Substitutions in a nanobody against a BrnT family toxin

The target was a bacterial toxin of the BrnT family, possibly a single domain of the full protein. Its binding site combined a largely hydrophobic N-terminal segment, the end of a helix and an adjoining strand.

Target sequence: MLNILQIQGFDWDRGNLDKNWRAHGVASGECEEMFFNRPLLIEPDRTHSQSEARYYALGKTNDNRLLFASFTIRNNRIRVISARDMSRKERIHYGKA

Starting nanobody (VHH) sequence: QVQLQESGGGLVQPGGSLRLSCAASGFTDSILARYWVRQAPGEGREWVSVIDLKTGKTYYADSVKGRFTIARDNVKNTLYLLMDSLKSDDTAVYYCAALIRLDDSSRLILHWGQGTQVTVSS

A model of the two together, with the target as the first chain:
């Protein structure tokens, strides 16, 4: 839980660097942009937080592409697990934030 | 709602000092952590410093340890970055950010200021 309070960067390696481009056409740079644009809504993922806390994020890129991302905090760095365009339900929720 | 406003950037010679400010307004009691992040031209963003407001614990990037100090004024709800011994490599846009707990849910928001330019040049 406290790991999200002490974010110090992003964690990219061979396992996650190009994964979201191949799966959803989301570049790692777009994943980073969503964390730097307002608003960014973060929710804990209680179903997957056994050994590492997991979170969902709703945010937007510099070009206003609306993204969903799941991520964990690893060594005080954001490790993006998956990222994709928001669903309709997610866009409605995000618009109220 | 929380709003963040940075100030204090400018042009300074190498070896000089600056103090950046980040004033927070709105429902500031919900802020859990505050950050300074910088982005140099042509580079990715670097988390420079963080303060956990619950514990008071701080972090500094290795590139700024011993030169930069994060501080806060609880009365003014203002975060500071005191920068000493500035180098050309410190030239960047400096952003402040706050991690905010929304209402009585476990939802969080990461909120950013607009940035202030620091230029270290002779």
């Amino acid at each position: 839980m406290l790991n999200i309070l002490q974010i110090q960067g992003f964690d990219w390696d061979r396992g996650n660097l190009d994964k979201n481009w191949r799966a959803h056409g989301v570049a790692s740079g777009e994943c980073e942009e969503m964390f730097f644009n307002r608003p960014l809504l973060i929710e804990p993922d209680r179903t997957h937080s056994q050994s590492e806390a997991r979170y969902y994020a709703l945010g937007k890129t510099n070009d206003n592409r609306l993204l969903f991302a799941s991520f964990t905090i690893r060594n005080n760095r954001i490790r993006v697990i998956s990222a994709r365009d928001m669903s309709r339900k997610e866009r409605i929720h995000y618009g109220k934030a | 709602q929380v709003q963040l406003q940075e100030s204090g950037g400018g042009l300074v010679q190498p070896g000089g000092s600056l103090r950046l400010s980040c004033a927070a307004s709105g429902f500031t009691d919900s802020i859990l952590a505050r950050y300074w992040v910088r982005q140099a031209p042509g580079e990715g963003r670097e988390w420079v410093s963080v303060i956990d407001l619950k514990t008071g614990k701080t972090y500094y990037a290795d590139s700024v340890k011993g030169r930069f100090t994060i501080a806060r004024d609880n009365v003014k709800n203002t975060l500071y970055l005191l920068m000493d011994s500035l180098k050309s490599d410190d030239t960047a846009v400096y952003y402040c950010a706050a991690l905010i707990r929304l209402d009585d849910s476990s939802r969080l928001i990461l909120h950013w200021g607009q940035g202030t330019q620091v230029t270290v040049s002779s």

Residues are numbered sequentially along each chain, not by an antibody scheme. All structures and changes in binding described here were computed, not measured.

In the starting model, the binder's L32, A33 and Y35 in CDR1 and L99 in CDR3 gathered around target L5. CDR3 ran along the target strand from L40 to P44, while framework residues R45, W47 and W112 met target F36. A script made each variant by one substitution in the best design so far, called the incumbent.

The first variant carried L32K, which put lysine in place of a CDR1 leucine resting against target L5. It was predicted to bind far more weakly than the starting design. No reliable pose emerged, so there were no new contacts to inspect. A charged side chain was probably a poor replacement in a contact between two leucines.

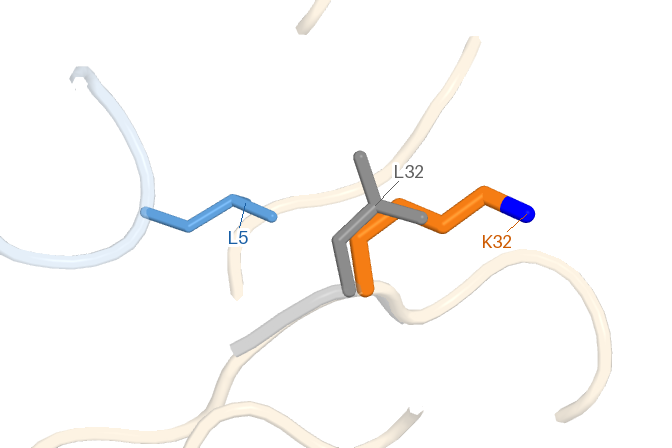
Binder L32K beside target L5, with the old side chain in gray, the new one in orange and the target in blue. Throughout, dashed lines are the polar contacts of just the one model drawn; the text follows the consensus of the predictions, so the two can differ.

In CDR3, R107T replaced an arginine that lay against target E43. This variant was predicted to bind more tightly and became the incumbent. The threonine kept that contact, added a hydrogen bond to E43 and reached target L41, although binder W112 lost its contact with target F35. Threonine is short, branched and comfortable in strands, which may have suited a segment running alongside the target's own strand.

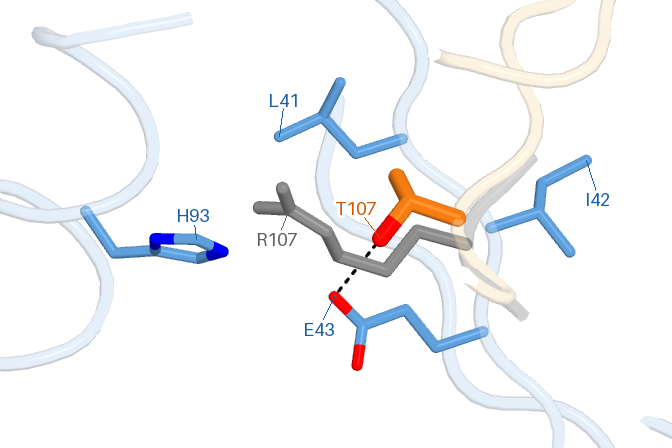
Binder R107T with target L41, I42, E43 and H93.

With T107 carried forward, D52I exchanged a CDR2 aspartate, which only grazed target L5 and Q6, for isoleucine. Predicted binding was much weaker, and the nanobody could not be placed with confidence. Such slight contacts did not explain the loss. The aspartate may have supported its own loop, or left too little room for a bulkier residue.

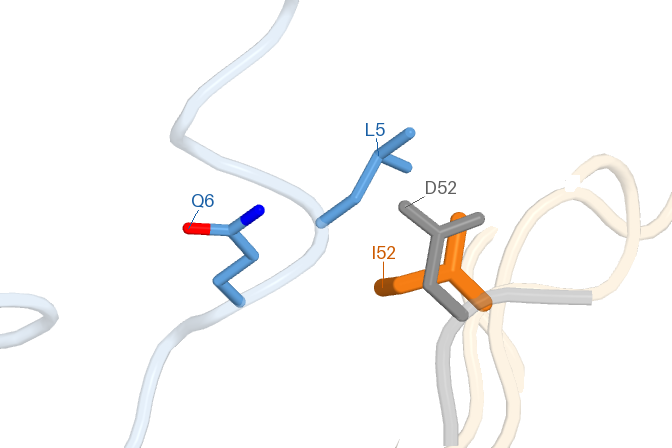
Binder D52I with target L5 and Q6.

S106E introduced glutamate at a CDR3 serine that touched target P44. The variant was predicted to bind about as tightly as the incumbent and was not kept. The glutamate still touched P44, and binder H111 gained a hydrogen bond to target R38. The position seemed to accept extra length and charge without benefiting from them.

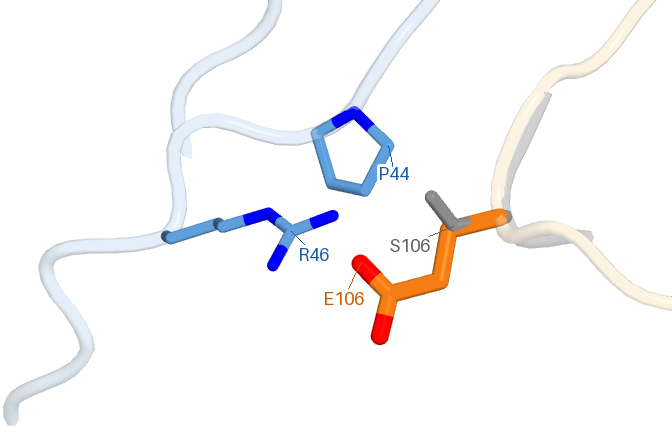
Binder S106E with target P44 and R46.

D29S removed the charge from a CDR1 residue that had no persistent contact with the target. Predicted binding was essentially unchanged, and the incumbent stayed. The serine made no lasting contact either, as expected for a position outside the interface.

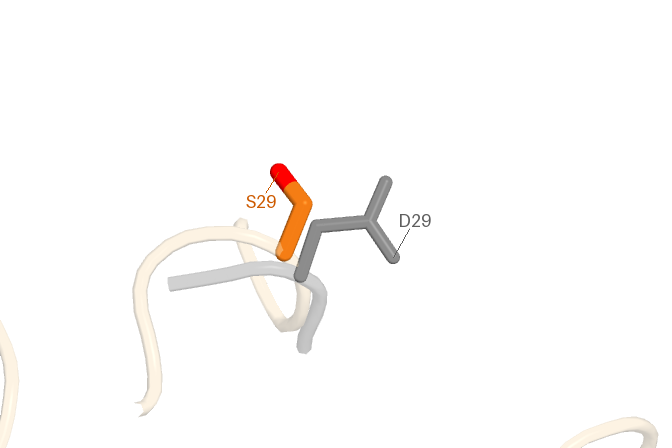
Binder D29S, with no target residue near enough to be drawn.

I109V trimmed one carbon from a CDR3 isoleucine that leaned on target L41. This variant was predicted to bind about as well as the incumbent, so isoleucine remained. The valine only brushed target L40 and L41. Keeping a branched, strand-favoring residue may have mattered more than the extra packing.

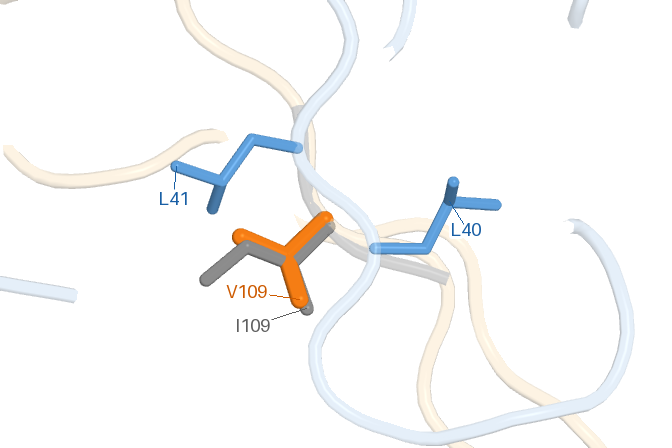
Binder I109V with target L40 and L41.

Back in CDR1, A33I enlarged an alanine whose methyl group sat against target L5. The result was predicted to bind far more weakly and had no dependable pose. A hydrophobic neighbor does not always call for a larger hydrophobic partner, and here there was probably too little space for one.

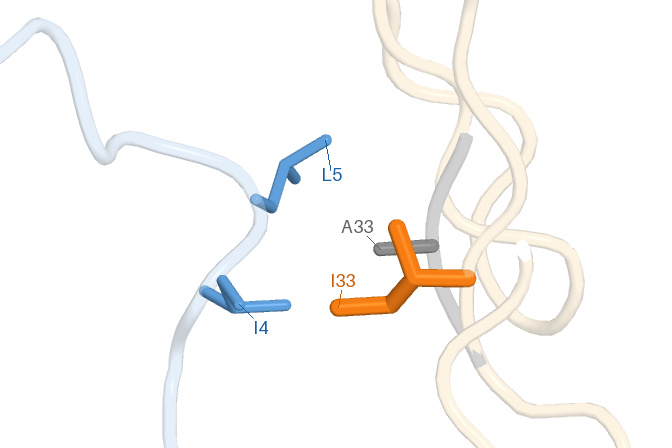
Binder A33I with target I4 and L5.

L110N placed asparagine at a CDR3 leucine that both packed against target L40 and shared a backbone hydrogen bond with it. Predicted binding fell sharply, and no convincing complex was obtained. Asparagine can make the same backbone bond in principle, so the likely cause was the loss of a nonpolar side chain that covered L40 and helped hold the strands together.

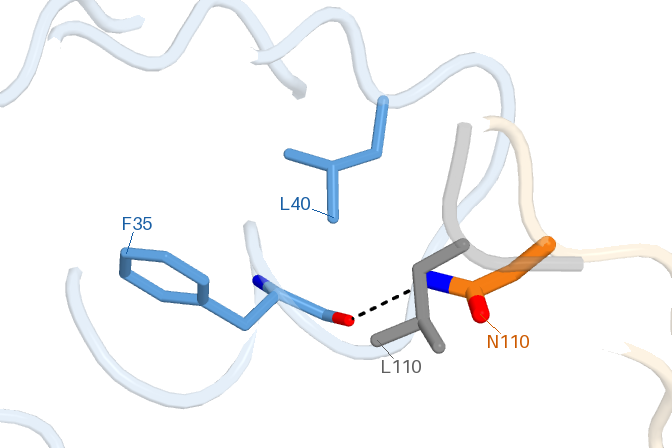
Binder L110N with target F35 and L40.

L110D changed the same leucine, the partner of target L40, to aspartate. This variant too was predicted to bind much more weakly than the incumbent, and its pose was unresolved. Aspartate and asparagine both branch much as leucine does, suggesting that this spot needed hydrophobic character as well as shape.

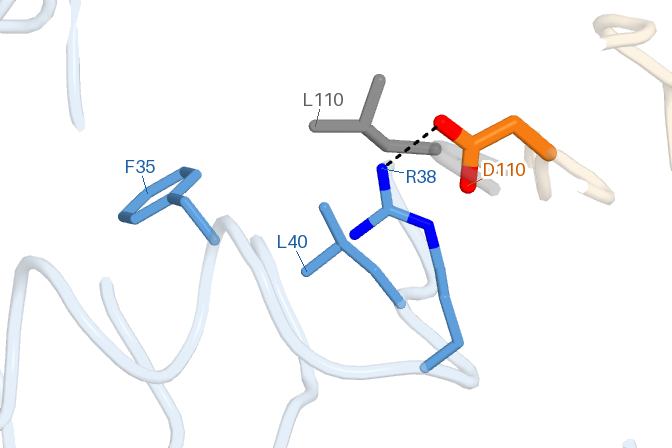
Binder L110D with target F35, R38 and L40.

A33L put leucine at the CDR1 alanine next to target L5. Binding was predicted to be far weaker, with no trustworthy placement of the nanobody. Leucine branches farther from the backbone than isoleucine, yet fared similarly, which pointed to bulk as the shared problem.

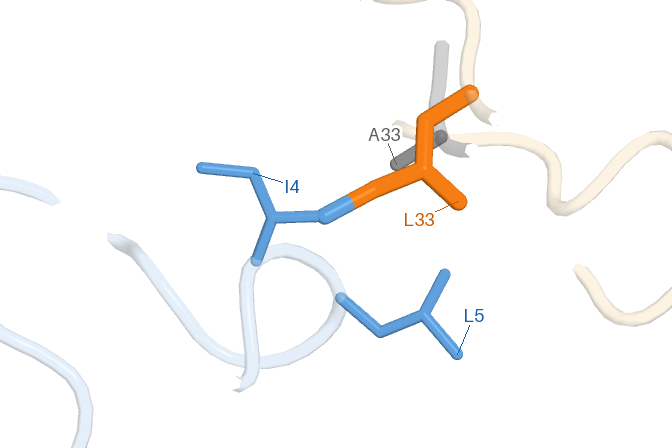
Binder A33L with target I4 and L5.

L32K was then made in the incumbent carrying T107, again replacing the leucine that contacted target L5. As before, the variant was predicted to bind far more weakly and yielded no reliable pose. The improvement in CDR3 apparently could not offset a lysine at this hydrophobic contact.

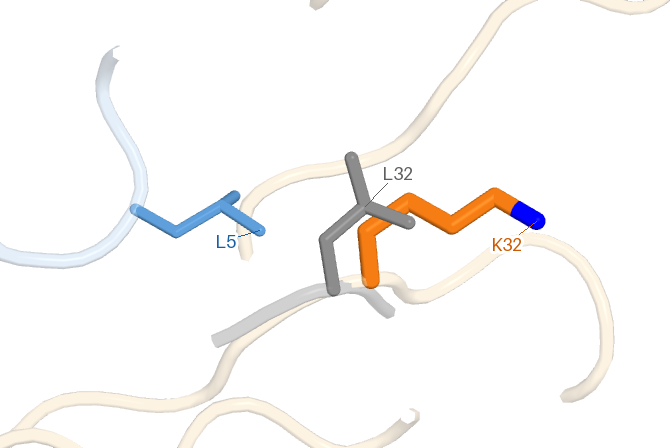
Binder L32K with target L5.

T107Y substituted tyrosine for the threonine that touched target L41 and hydrogen-bonded to target E43. It was predicted to bind more weakly, and threonine was retained. The tyrosine preserved those contacts and added packing and a hydrogen bond with target H93. Binder Y59 and H111 also gained hydrogen bonds to target Q8 and R38, respectively, and binder L108 gained packing against target I42. However, binder Y35 lost its bond to the backbone of target L5, while binder L99 and S106 came away from target I4 and P44. Accommodating the ring may have cost more elsewhere than the added contacts returned.

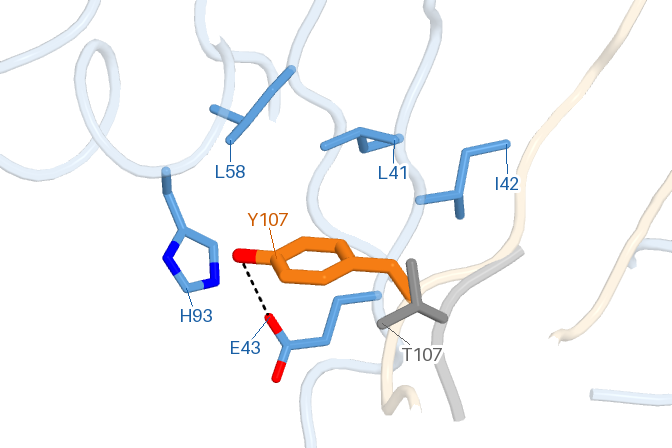
Binder T107Y with target L41, I42, E43, L58 and H93.

D52L put leucine at the CDR2 aspartate lying at the fringe of target L5 and Q6. The prediction was for much weaker binding, without a credible pose. As with isoleucine, either added bulk or the loss of the carboxylate could have been responsible.

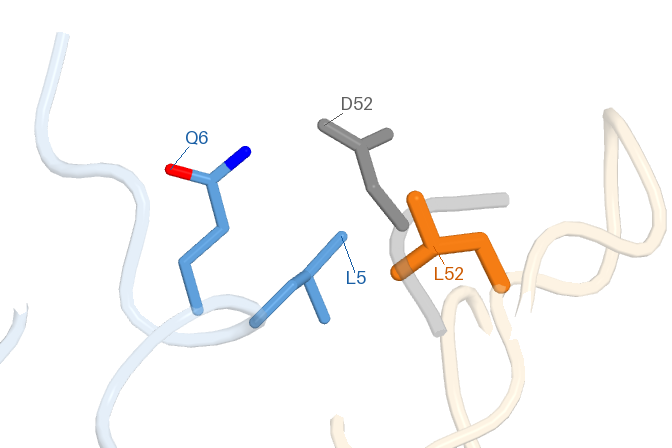
Binder D52L with target L5 and Q6.

Y35E replaced the CDR1 tyrosine that hydrogen-bonded to the backbone of target L5 with glutamate. The variant was predicted to bind far more tightly and became the incumbent, now carrying E35 and T107. The glutamate packed against target L5, and the nanobody shifted on the target. Binder L32 and A33 left L5. In the framework, W47 traded its contact with target Q8 for one with Q6 and formed a backbone-to-backbone hydrogen bond with target I7, while binder E46 took up the contact with Q8. The gain plausibly came from this new seating, although the contacts did not show why a negative charge favored it.

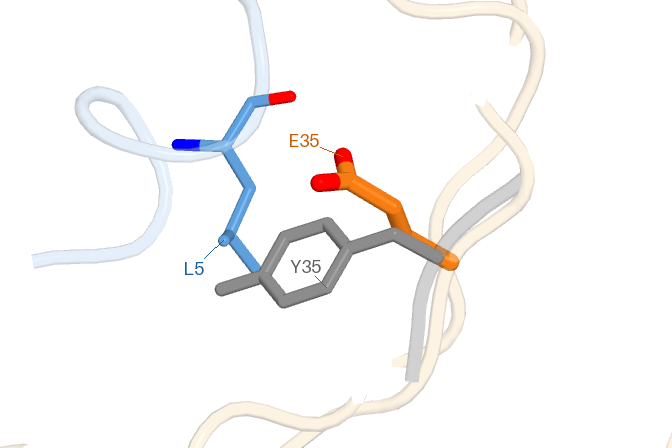
Binder Y35E with target L5, the old binder laid onto the new pose.

E35M exchanged that glutamate, now against target L5, for an uncharged methionine of similar length. Predicted binding was far weaker than for the new incumbent. The methionine had no stable target contact. Binder A33 returned to target L5, and binder W47 moved from target Q6 to Q8 and G9, losing its backbone bond with target I7. Binder E46 also left target Q8. This resembled the earlier arrangement, suggesting that length alone could not sustain the new one.

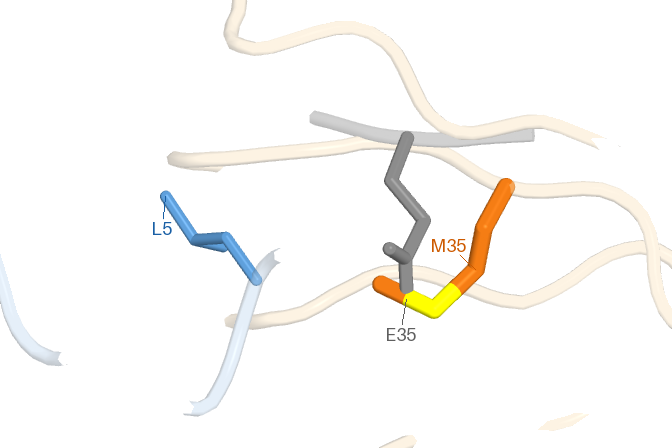
Binder E35M with target L5.

D52W introduced tryptophan at the CDR2 aspartate, which in the shifted pose rested against target L2. The variant was predicted to bind much more weakly, and no pose could be assigned with confidence. Every replacement tried here was larger, hydrophobic and uncharged, so a need for small size could not be separated from a need for polarity or charge.

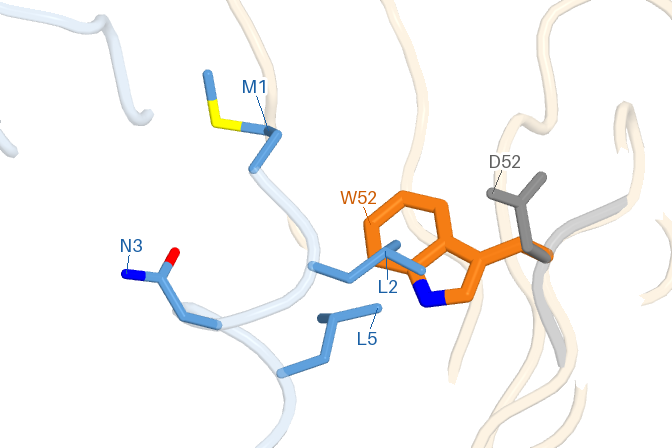
Binder D52W with target M1, L2, N3 and L5, the variant laid onto the earlier design's pose.

E35A cut the glutamate beside target L5 back to a methyl group. Binding was predicted to weaken greatly, and glutamate stayed. The alanine made no lasting target contact. Binder W47 gained contact with target L5 and still hydrogen-bonded to the backbone of target I7, but no longer through its own backbone. Binder S106 gained contact with target P44, while binder E46 and Y59 lost target Q8 and L2. Simply removing the tyrosine ring therefore seemed insufficient to explain the benefit of glutamate.

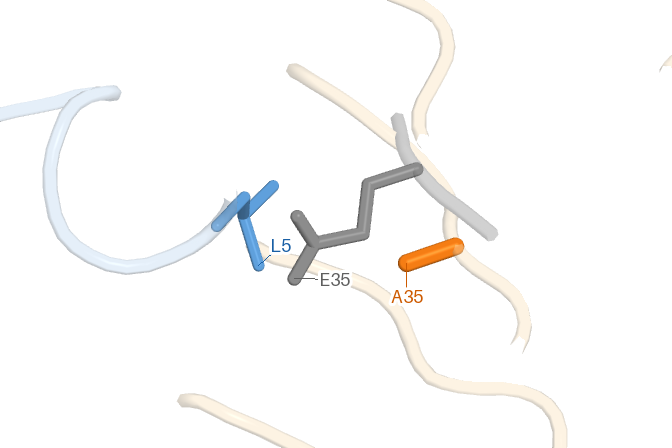
Binder E35A with target L5.

The best design overall carried Y35E and R107T. It was predicted to bind far more tightly than the starting nanobody, and its interface was modelled with confidence.

Final sequence: QVQLQESGGGLVQPGGSLRLSCAASGFTDSILAREWVRQAPGEGREWVSVIDLKTGKTYYADSVKGRFTIARDNVKNTLYLLMDSLKSDDTAVYYCAALIRLDDSSTLILHWGQGTQVTVSS

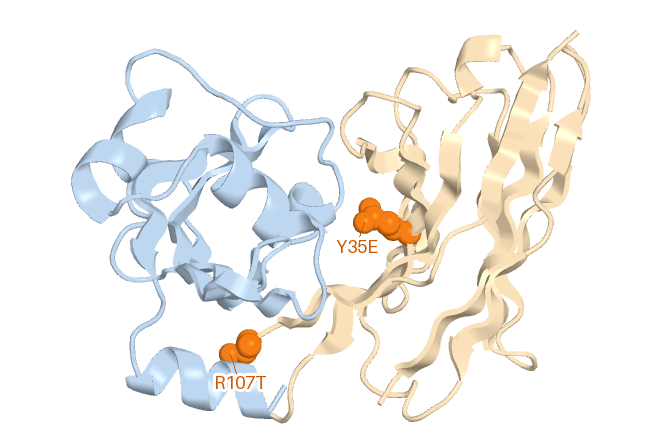
The final complex, with the target in pale blue, the binder in pale orange and the side chains that differ from the start as orange spheres.

The predictions favored a binder that paired with the target's strand and also held its N-terminal segment. Along the strand, binder L108 and L110 made backbone hydrogen bonds with target I42 and L40. Binder position 110 favored hydrophobic leucine, and position 107 favored a compact threonine, able to bond with target E43, over arginine or tyrosine. Nearby, binder R45 and W112 covered target F36, though neither was varied.

At the target's N-terminal segment, binder E35, V50, L99 and L110 surrounded L5. Glutamate was strongly favored at binder position 35, where it alone among the residues tried came with the backbone pairing of binder W47 and target I7. Binder position 52 favored its small, charged aspartate, while the substitutions tried at 29, 106 and 109 made little difference. The predictions argued against bulky hydrophobic residues at binder position 52, asparagine or aspartate at 110 and, at least in the earlier pose, lysine at 32 or larger aliphatic side chains at 33.